Engineer: This site on ArsR from Bacillus mixes exposed hydrophobic side chains with lysines and arginines. How does an antibody Fv cover the greasy parts without leaving charges stranded?

The target is: MKLVEKNLQTVTEKSVDMLKALGHPIRLQIVRYLISCKISNVTQIQTQLDIPQSTVSVHLAKLKSTRVLKSERRGLEMYYQVADNTAVDIVTLLCN

The starting design is: VH: EVQLVESGGGLVQPGGSLRLSCAASGFTIDDYDMHWVRQAPGQGLEWVAYINLIFNETSYADSVKGRFTISADTSKNTAYLQMNSLRAEDTAVYYCARGPIPSSSSGFPDGMDYWGQGTLVTVSS VL: DIQMTQSPSSLSASVGDRVTITCRASQSIYNDLAWYQQKPGKAPKLLIYSNTNLQSGVPSRFSGSRSGTDFTLTISSLQPEDFATYYCQQDSVVPITTTFGQGTKVEIK

The two are predicted to dock like this:
């Protein structure tokens, strides 16, 4: 029972968390932008989407905590990239 | 101002090795995606490899995976392609190309906005 | 993996003709497609990025458009310098990989 049910539960929880993370206009825009440009930082995301820096940072934190994005520090900048192929597929389908 | 110069091509026997260099000027490779793209005589473009120094990521086409290694030396502003176990089908002109990363600098096209002139690799007995 | 099917493989045209070249993606890629021009013995040159944006210095007779997964490069009035081979290109981002179309050679008639 456990091995059969384990995969279903894990996919279900991960999928729900991902959909919740993507279920916001700003977060969809951030992910769509990062799919197109591959890698970006807070300053460029803020500039391209015309969104205040503090707002961008809050939404990036939410996307990172659900593993939709990953981040890397480089000097004084924090860079972001999409980390989840399913998120790429969902956003591409919805924003087609 | 932006310039990429490939070197290290030549004639090599099957099973041999070569190391290609891509010397960059006018920008810092640390802040960009670097690619190798090859073109066999009379054929189309085939992407070979990618390196990104921000995430320390590399990626390879299936046709070269396990045989080729992309790397970079930031102190020399140079990318490299180590090619091992060369085969006749690896005969091509090898280009390096830059992919912009949107950073604190302006301008972000997708695609490969600057290319070198290429270096010929011939794998023949 | 995303497959890019480019057509035609070659075409003949006269100066002044309207030329269209098509790339079909095997799945949705939104507008994440680039077009390149290559002349014999030269490196490729980026023409269009993100489907519709002209690279700096590229004449306005070049344009890109999309209908679903079909992408079209259009040259509105072919010039003598436009006889070249054209490639489309798509990136995947998880993992990062690149796919080129097979190329379209545009020849003088």
């Amino acid at each position: 029972m456990k091995l059969v049910e384990k995969n279903l539960q894990t996919v279900t929880e991960k999928s729900v968390d991902m959909l919740k993370a993507l279920g916001h206009p700003i977060r969809l825009q951030i992910v769509r932008y990062l799919i197109s440009c591959k890698i970006s930082n807070v300053t460029q995301i803020q500039t391209q989407l015309d969104i205040p820096q503090s707002t961008v940072s809050v939404h990036l934190a939410k996307l990172k905590s659900t593993r939709v994005l990953k981040s890397e520090r480089r000097g004084l900048e924090m860079y972001y990239q999409v980390a989840d192929n399913t998120a790429v597929d969902i956003v591409t389908l919805l924003c087609n | 101002e932006v310039q990429l110069v490939e070197s290290g091509g030549g004639l090599v026997q099957p099973g041999g090795s070569l190391r290609l260099s891509c010397a960059a000027s006018g920008f810092t490779i640390d802040d960009y995606d670097m690619h190798w793209v090859r073109q066999a005589p009379g054929q189309g473009l085939e992407w070979v490899a990618y390196i990104n120094l921000i995430f320390n990521e590399t990626s390879y086409a299936d046709s070269v995976k396990g045989r080729f290694t992309i790397s970079a030396d930031t102190s020399k502003n140079t990318a490299y392609l180590q090619m091992n176990s060369l085969r006749a089908e690896d005969t091509a002109v090898y280009y390096c190309a830059r992919g912009p990363i949107p950073s604190s600098s302006s301008g972000f096209p997708d695609g490969m906005d600057y290319w070198g002139q290429g270096t010929l690799v011939t794998v023949s007995s | 993996d995303i497959q890019m099917t480019q057509s035609p493989s070659s075409l003949s045209a006269s100066v002044g003709d309207r030329v269209t070249i098509t790339c079909r993606a095997s799945q949705s890629i939104y507008n994440d497609l680039a077009w390149y021009q290559q002349k014999p013995g030269k490196a490729p040159k980026l023409l269009i990025y993100s489907n519709t944006n002209l690279q700096s210095g590229v004449p306005s007779r070049f344009s890109g458009s999309r209908s679903g997964t079909d992408f079209t490069l259009t040259i509105s009035s072919l010039q003598p310098e436009d006889f070249a081979t054209y490639y489309c290109q798509q990136d995947s981002v998880v993992p990062i990989t690149t796919t080129f179309g097979q190329g379209t050679k545009v020849e003088i008639k």

Analyst: We can take it variant by variant, bearing in mind that every structure and outcome here is computed rather than measured. Numbering runs sequentially along each chain. Antibody residues are marked heavy or light, and all others belong to the target.

Engineer: Take threonine in place of light Ser28 with serine in place of light Tyr30.

Analyst: Light Ser28 grazes Thr92 and Asn96, while light Tyr30 rests against Arg32, Cys95 and Asn96. The variant underperforms badly in silico, and no reliable complex emerges. Serine may be too small to cover that patch, though the substitutions cannot be separated.

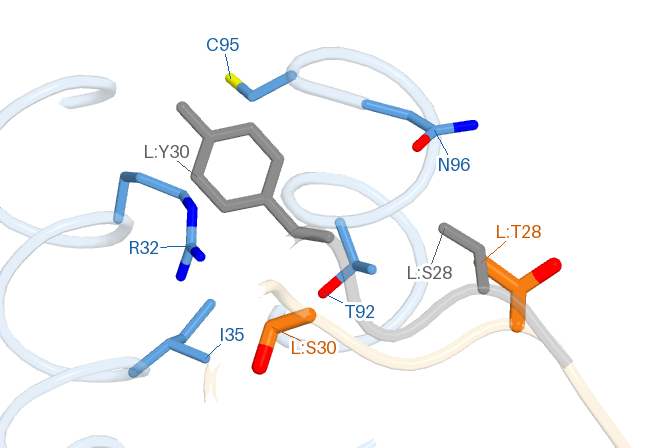
Light Ser30 and Thr28 are overlaid on the parent pose near Arg32, Thr92 and Asn96, with old side chains gray, new ones orange and target residues blue. The close-ups each come from a single predicted structure, whose polar contacts are dashed; the description keeps to bonds found in a majority of the models.

Engineer: What about leucine in place of heavy Ile101?

Analyst: That isoleucine, in CDR-H3, touches Ile39. Predicted affinity falls sharply, and the binding mode becomes uncertain. Leucine is just as greasy but branches farther from the backbone, so shape probably matters here.

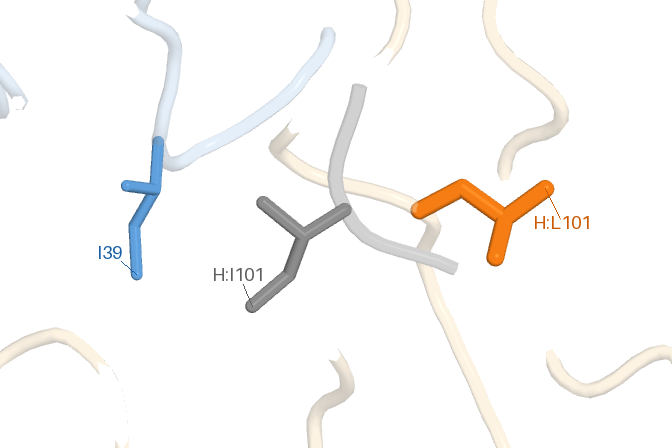
Leucine in place of heavy Ile101 is overlaid on the parent pose beside Ile39.

Engineer: Suppose we combine aspartate in place of heavy Glu57, phenylalanine in place of light Tyr30 and tyrosine in place of light Asp91.

Analyst: Heavy Glu57 forms a salt bridge with Lys70 and a hydrogen bond to Gln81. Light Tyr30 covers its patch by Arg32, and light Asp91 pairs with Lys38. The calculation strongly disfavors the combination and offers no dependable pose. Shortening one acid and removing another could weaken both lysine pairings, but no single substitution can be blamed.

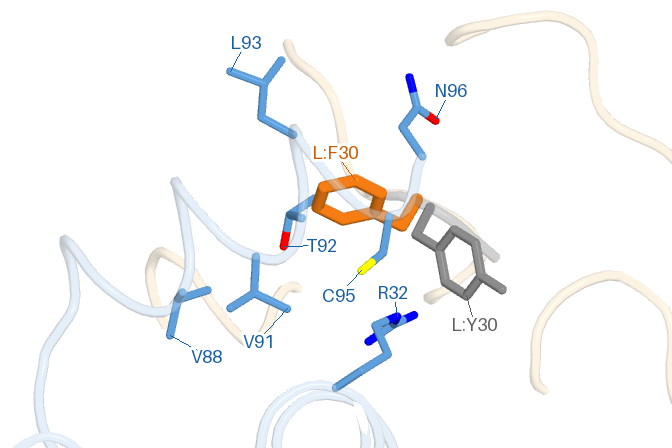
Phenylalanine in place of light Tyr30 is overlaid on the parent pose near Arg32, Thr92, Cys95 and Asn96.

Engineer: And phenylalanine in place of heavy Ile54?

Analyst: This CDR-H2 residue lies against Arg74 and Tyr79. The result is a large predicted loss, with no trustworthy placement of the antibody. A ring may suit that space less well than a compact, branched side chain.

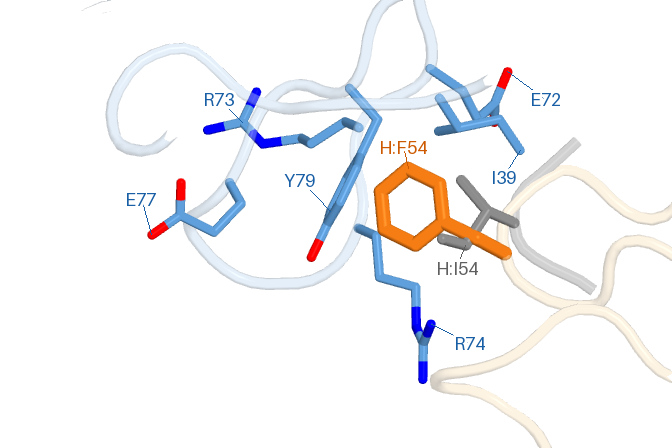
Phenylalanine in place of heavy Ile54 is overlaid on the parent pose near Arg74 and Tyr79.

Engineer: How about lysine in place of heavy Asp30, leucine in place of heavy Ile54 and alanine in place of heavy Ser103?

Analyst: Heavy Asp30 holds Arg74 through a salt bridge and a backbone hydrogen bond, and heavy Ile54 touches Arg74 and Tyr79. Heavy Ser103 skims Asn41, Gln44 and Tyr79. This variant comes out far behind in the prediction, without a settled pose. Lysine facing arginine suggests repulsion, although the other substitutions may contribute.

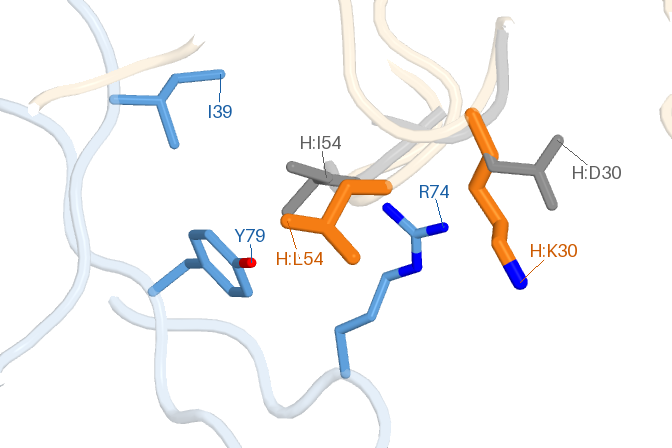
Heavy Leu54 and Lys30 are overlaid on the parent pose near Ile39, Arg74 and Tyr79.

Engineer: What does serine in place of heavy Phe108 do?

Analyst: The phenylalanine leans on Tyr33 and Gln48. Predicted affinity rises, and this becomes the parent sequence. The serine makes no lasting contact with the target, so contacts do not explain the gain. Perhaps CDR-H3 settles more easily without the ring.

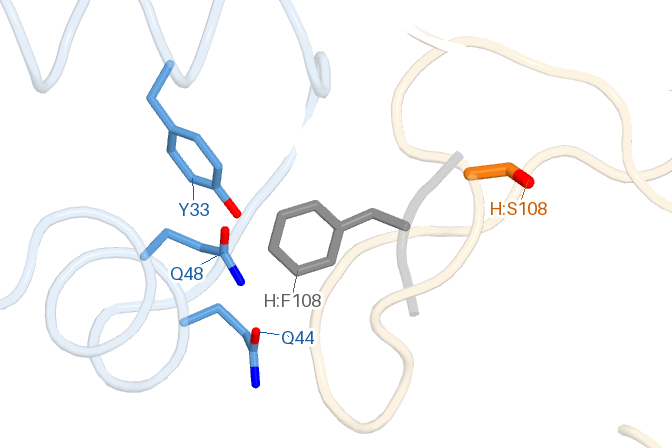
Serine in place of heavy Phe108 is shown with Tyr33, Gln44 and Gln48.

Engineer: Consider histidine in place of heavy Asn52, methionine in place of heavy Phe55 and asparagine in place of light Asp91.

Analyst: Heavy Asn52 touches Ile39, and light Asp91 pairs with Lys38. Heavy Phe55 spreads across Ile39 and the strand residues Lys70 to Glu72 and Tyr79 to Gln81. Together the substitutions bring a steep predicted loss and an unresolved complex. Giving up a broad ring and a salt bridge at once is a plausible cause.

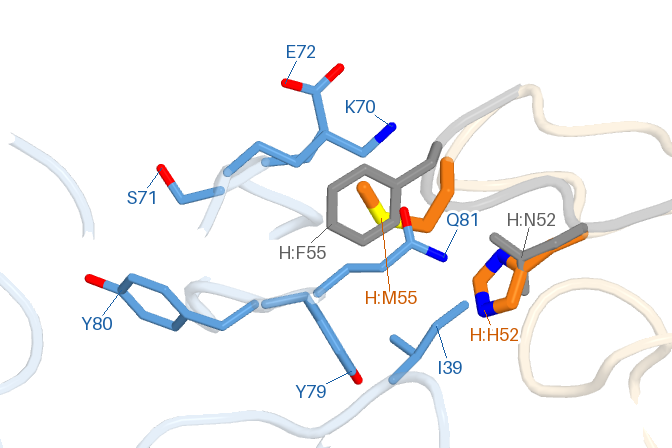
Heavy Met55 and His52 are overlaid on the parent pose near Ile39, Lys70, Tyr79 and Gln81.

Engineer: What happens with leucine in place of heavy Pro109?

Analyst: The proline sits against Cys37. The prediction is essentially level, so the parent sequence stays. Leucine only brushes Cys37 and Gln48, suggesting that little depends on this side chain.

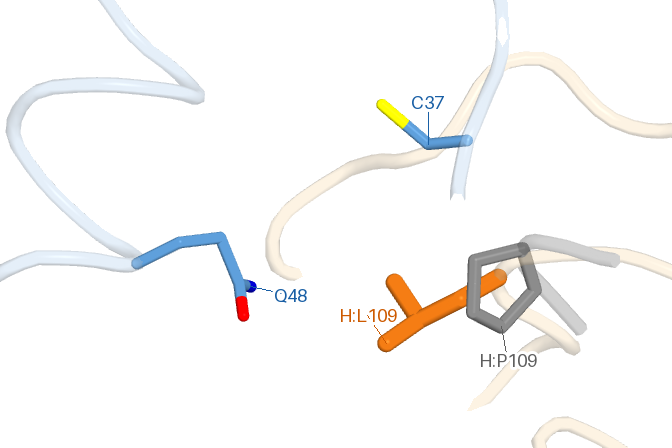
Leucine in place of heavy Pro109 is shown with Cys37 and Gln48.

Engineer: And asparagine in place of heavy Asp110?

Analyst: That aspartate makes only glancing contact with Ser36 and Lys38. The variant outperforms the parent sequence in silico and replaces it. The asparagine has no steady partner, but heavy Asp33 gains a salt bridge with Lys38. Removing a poorly paired charge may let the lysine engage a better placed acid.

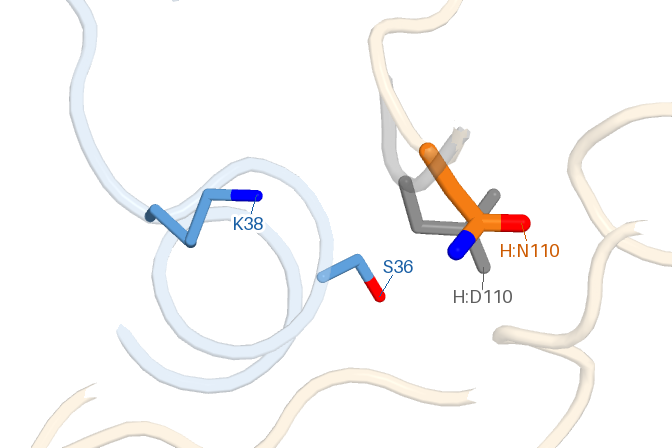
Asparagine in place of heavy Asp110 is shown with Ser36 and Lys38.

Engineer: How does glutamine in place of heavy Pro102 fare alongside isoleucine in place of light Tyr30?

Analyst: In the parent sequence, heavy Pro102 contacts Cys37 and Gln44, and light Tyr30 contacts Arg32 and Asn96. Predicted affinity drops a long way, so neither is kept. The glutamine meets Ile39 and makes a backbone hydrogen bond to Asn41, while the isoleucine reaches Arg32, Ile35 and Thr92. Light Asn31 gains a hydrogen bond to the Ile35 backbone, but light Asp32 loses its salt bridge with Arg32 and its packing against Ser36. That may strand a charge at the interface.

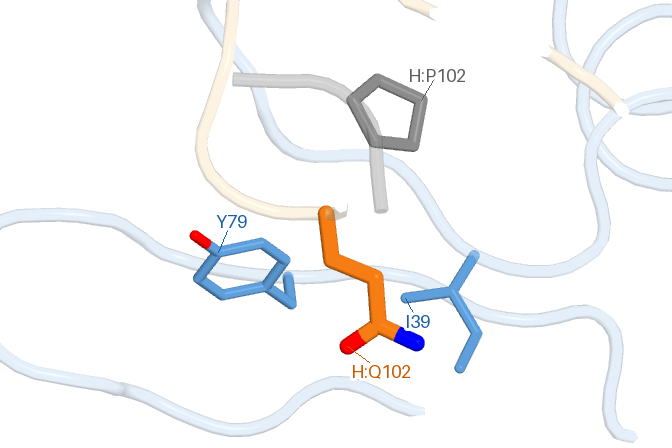
Glutamine in place of heavy Pro102 is shown near Ile39 and Tyr79, with the parent overlaid on the variant's pose.

Engineer: Suppose glutamine in place of heavy Pro102 and isoleucine in place of light Tyr30 come with asparagine in place of light Asp32.

Analyst: In the parent sequence, light Asp32 pairs with Arg32 and both touches and hydrogen-bonds to Ser36. The other two positions start as just described. This variant is favored by the calculation, and all three substitutions carry forward. Heavy Gln102 lies against Cys37, Ser40 and Gln44, with backbone-to-backbone hydrogen bonds to Ile39 and Asn41. Unlike proline, it has a backbone NH to offer. Light Ile30 covers Arg32, Ile35, Ser36 and Thr92, and light Asn32 rests on Ser36.

Only the asparagine distinguishes this variant from the previous one, so it accounts for the reversal in this background. A neutral amide probably tolerates a spot where the acid has lost its partner.

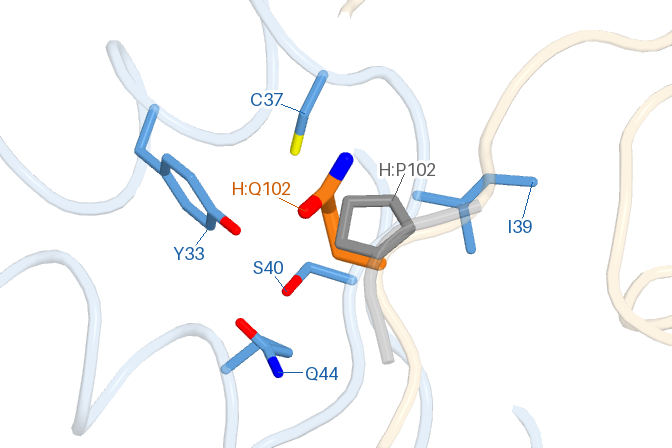
Glutamine in place of heavy Pro102 is shown with Cys37, Ile39, Ser40 and Gln44.

Engineer: What about glutamine in place of heavy Asp33 with aspartate in place of heavy Gly99?

Analyst: Heavy Asp33 pairs with Lys38, while the glycine has no consistent target contact. The pair gives a predicted gain and joins the parent sequence. Heavy Asp99 takes over the Lys38 salt bridge, and heavy Gln33 settles against Ile39. Heavy Leu53 and Ile54 gain backbone hydrogen bonds to Arg74, and heavy Asn110 bonds to the Ser36 backbone. Meanwhile heavy Asp30 lets go of Arg74, and heavy Gln102 loses its packing against Ser40. Moving the acid seems to serve the lysine while giving Ile39 an uncharged neighbor, though the credit is shared.

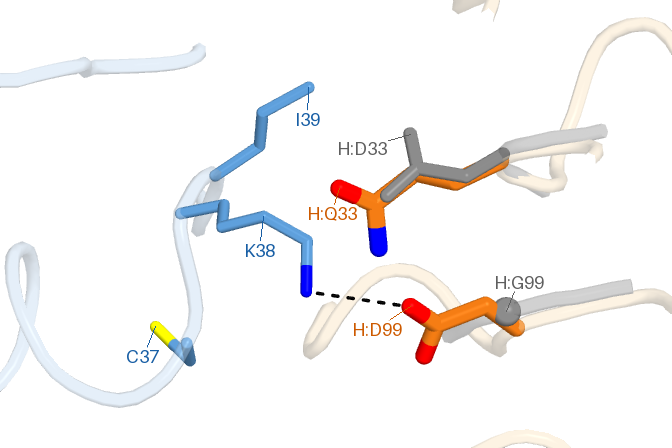
Heavy Gln33 and Asp99 are shown with Cys37, Lys38 and Ile39.

Engineer: And valine in place of light Ile29?

Analyst: The isoleucine just brushes Thr92 and Asn96. Predicted affinity is about unchanged, and the parent sequence stands. Valine makes the same faint contacts, so the missing carbon apparently matters little.

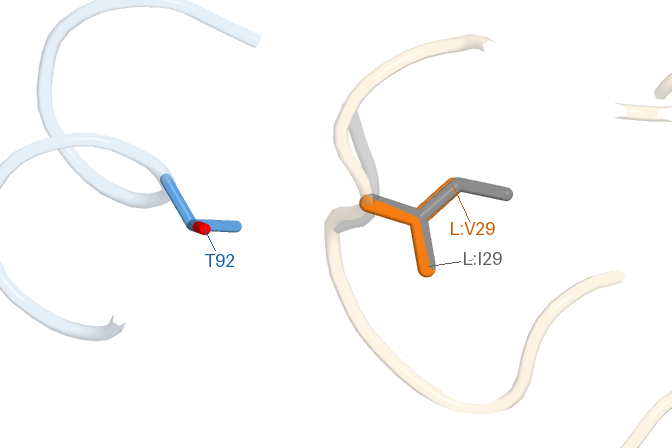
Valine in place of light Ile29 is shown with Thr92.

Engineer: Take phenylalanine in place of heavy Ile54, methionine in place of heavy Phe55 and phenylalanine in place of heavy Gln102.

Analyst: Heavy Ile54 touches Tyr79 and Arg74, with a backbone bond to the latter. Heavy Phe55 spans Ile39 and the strands, and heavy Gln102 contacts Cys37 and bonds through its backbone to Ser40. The variant underperforms by a wide margin in silico. Heavy Phe54 keeps its neighbors, but the backbone bonds from it and heavy Leu53 to Arg74 disappear. Heavy Met55 reaches only Ile39, Glu72 and Gln81, and heavy Phe102 touches just Tyr79. Heavy Asn110 also comes away from Cys37, and light Asn32 from Ser36. Thinner strand coverage and lost hydrogen bonds probably both contribute.

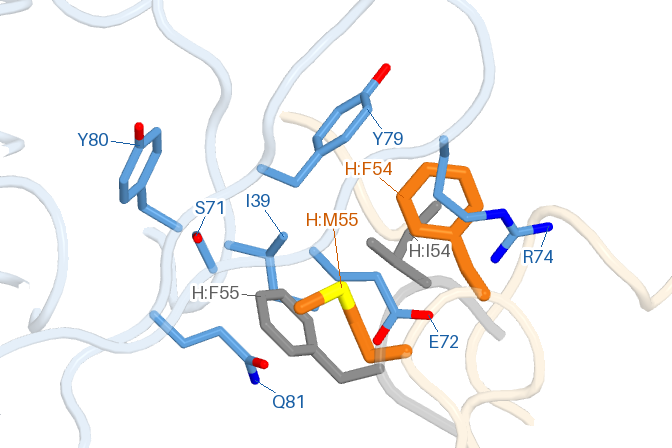
Heavy Met55 and Phe54 are shown with Ile39, Glu72, Arg74, Tyr79 and Gln81.

Engineer: How about tyrosine in place of heavy Phe55 with aspartate in place of heavy Glu57?

Analyst: Heavy Phe55 has that broad strand contact, and heavy Glu57 hydrogen-bonds to Gln81. The calculation disfavors this variant heavily and cannot place it with confidence. The hydroxyl may lack room, or the shorter acid may not reach Gln81.

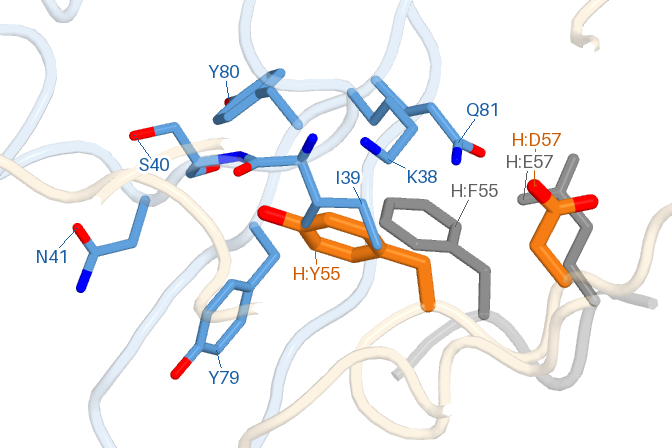
Heavy Tyr55 and Asp57 are overlaid on the parent pose near Ile39, Tyr79 and Gln81.

Engineer: Which design is best overall?

Analyst: The one carrying heavy Gln33, Asp99, Gln102, Ser108 and Asn110 with light Ile30 and Asn32. It comes out far ahead of the start in the prediction, with a confidently modelled interface.

Its sequence is: VH: EVQLVESGGGLVQPGGSLRLSCAASGFTIDDYQMHWVRQAPGQGLEWVAYINLIFNETSYADSVKGRFTISADTSKNTAYLQMNSLRAEDTAVYYCARDPIQSSSSGSPNGMDYWGQGTLVTVSS VL: DIQMTQSPSSLSASVGDRVTITCRASQSIINNLAWYQQKPGKAPKLLIYSNTNLQSGVPSRFSGSRSGTDFTLTISSLQPEDFATYYCQQDSVVPITTTFGQGTKVEIK

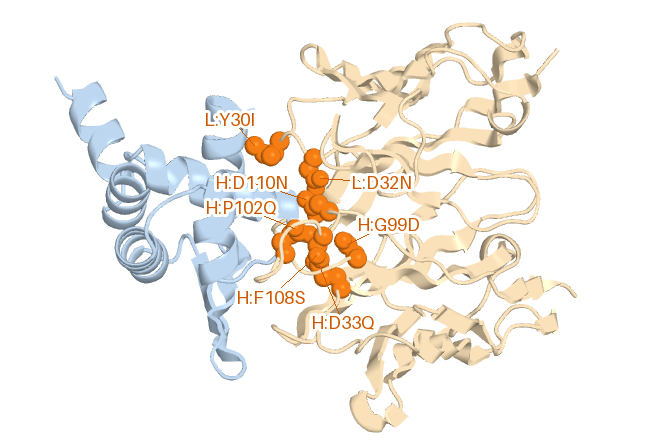
The final complex shows the target in pale blue, the binder in pale orange and side chains that differ from the start as orange spheres.

Engineer: So what does this target want from a binder?

Analyst: The predictions favor a design built around Lys38 and Ile39. The lysine takes acids at heavy 99 and light 91, flanked by heavy Tyr50 and light Val93 and Ile96. Ile39 takes uncharged neighbors, notably isoleucine at heavy 101. On the strands, the favored arrangement has phenylalanine at heavy 55, glutamate at heavy 57 reaching Gln81, and isoleucine at heavy 54, with backbone bonds to Arg74. Branched hydrophobic residues at light 30, 93 and 94 cover the surface around Ile35, Val88 and Thr92. Neutral amides at heavy 102, heavy 110 and light 32 suit the stretch from Ser36 to Ser40.

The calculations argue against poorly paired acids near Ser36, phenylalanine at heavy 54 or 108, and even leucine at heavy 101. Every variant altering heavy Phe55, heavy Glu57 or light Asp91 also falls behind in the prediction, though always with other substitutions present.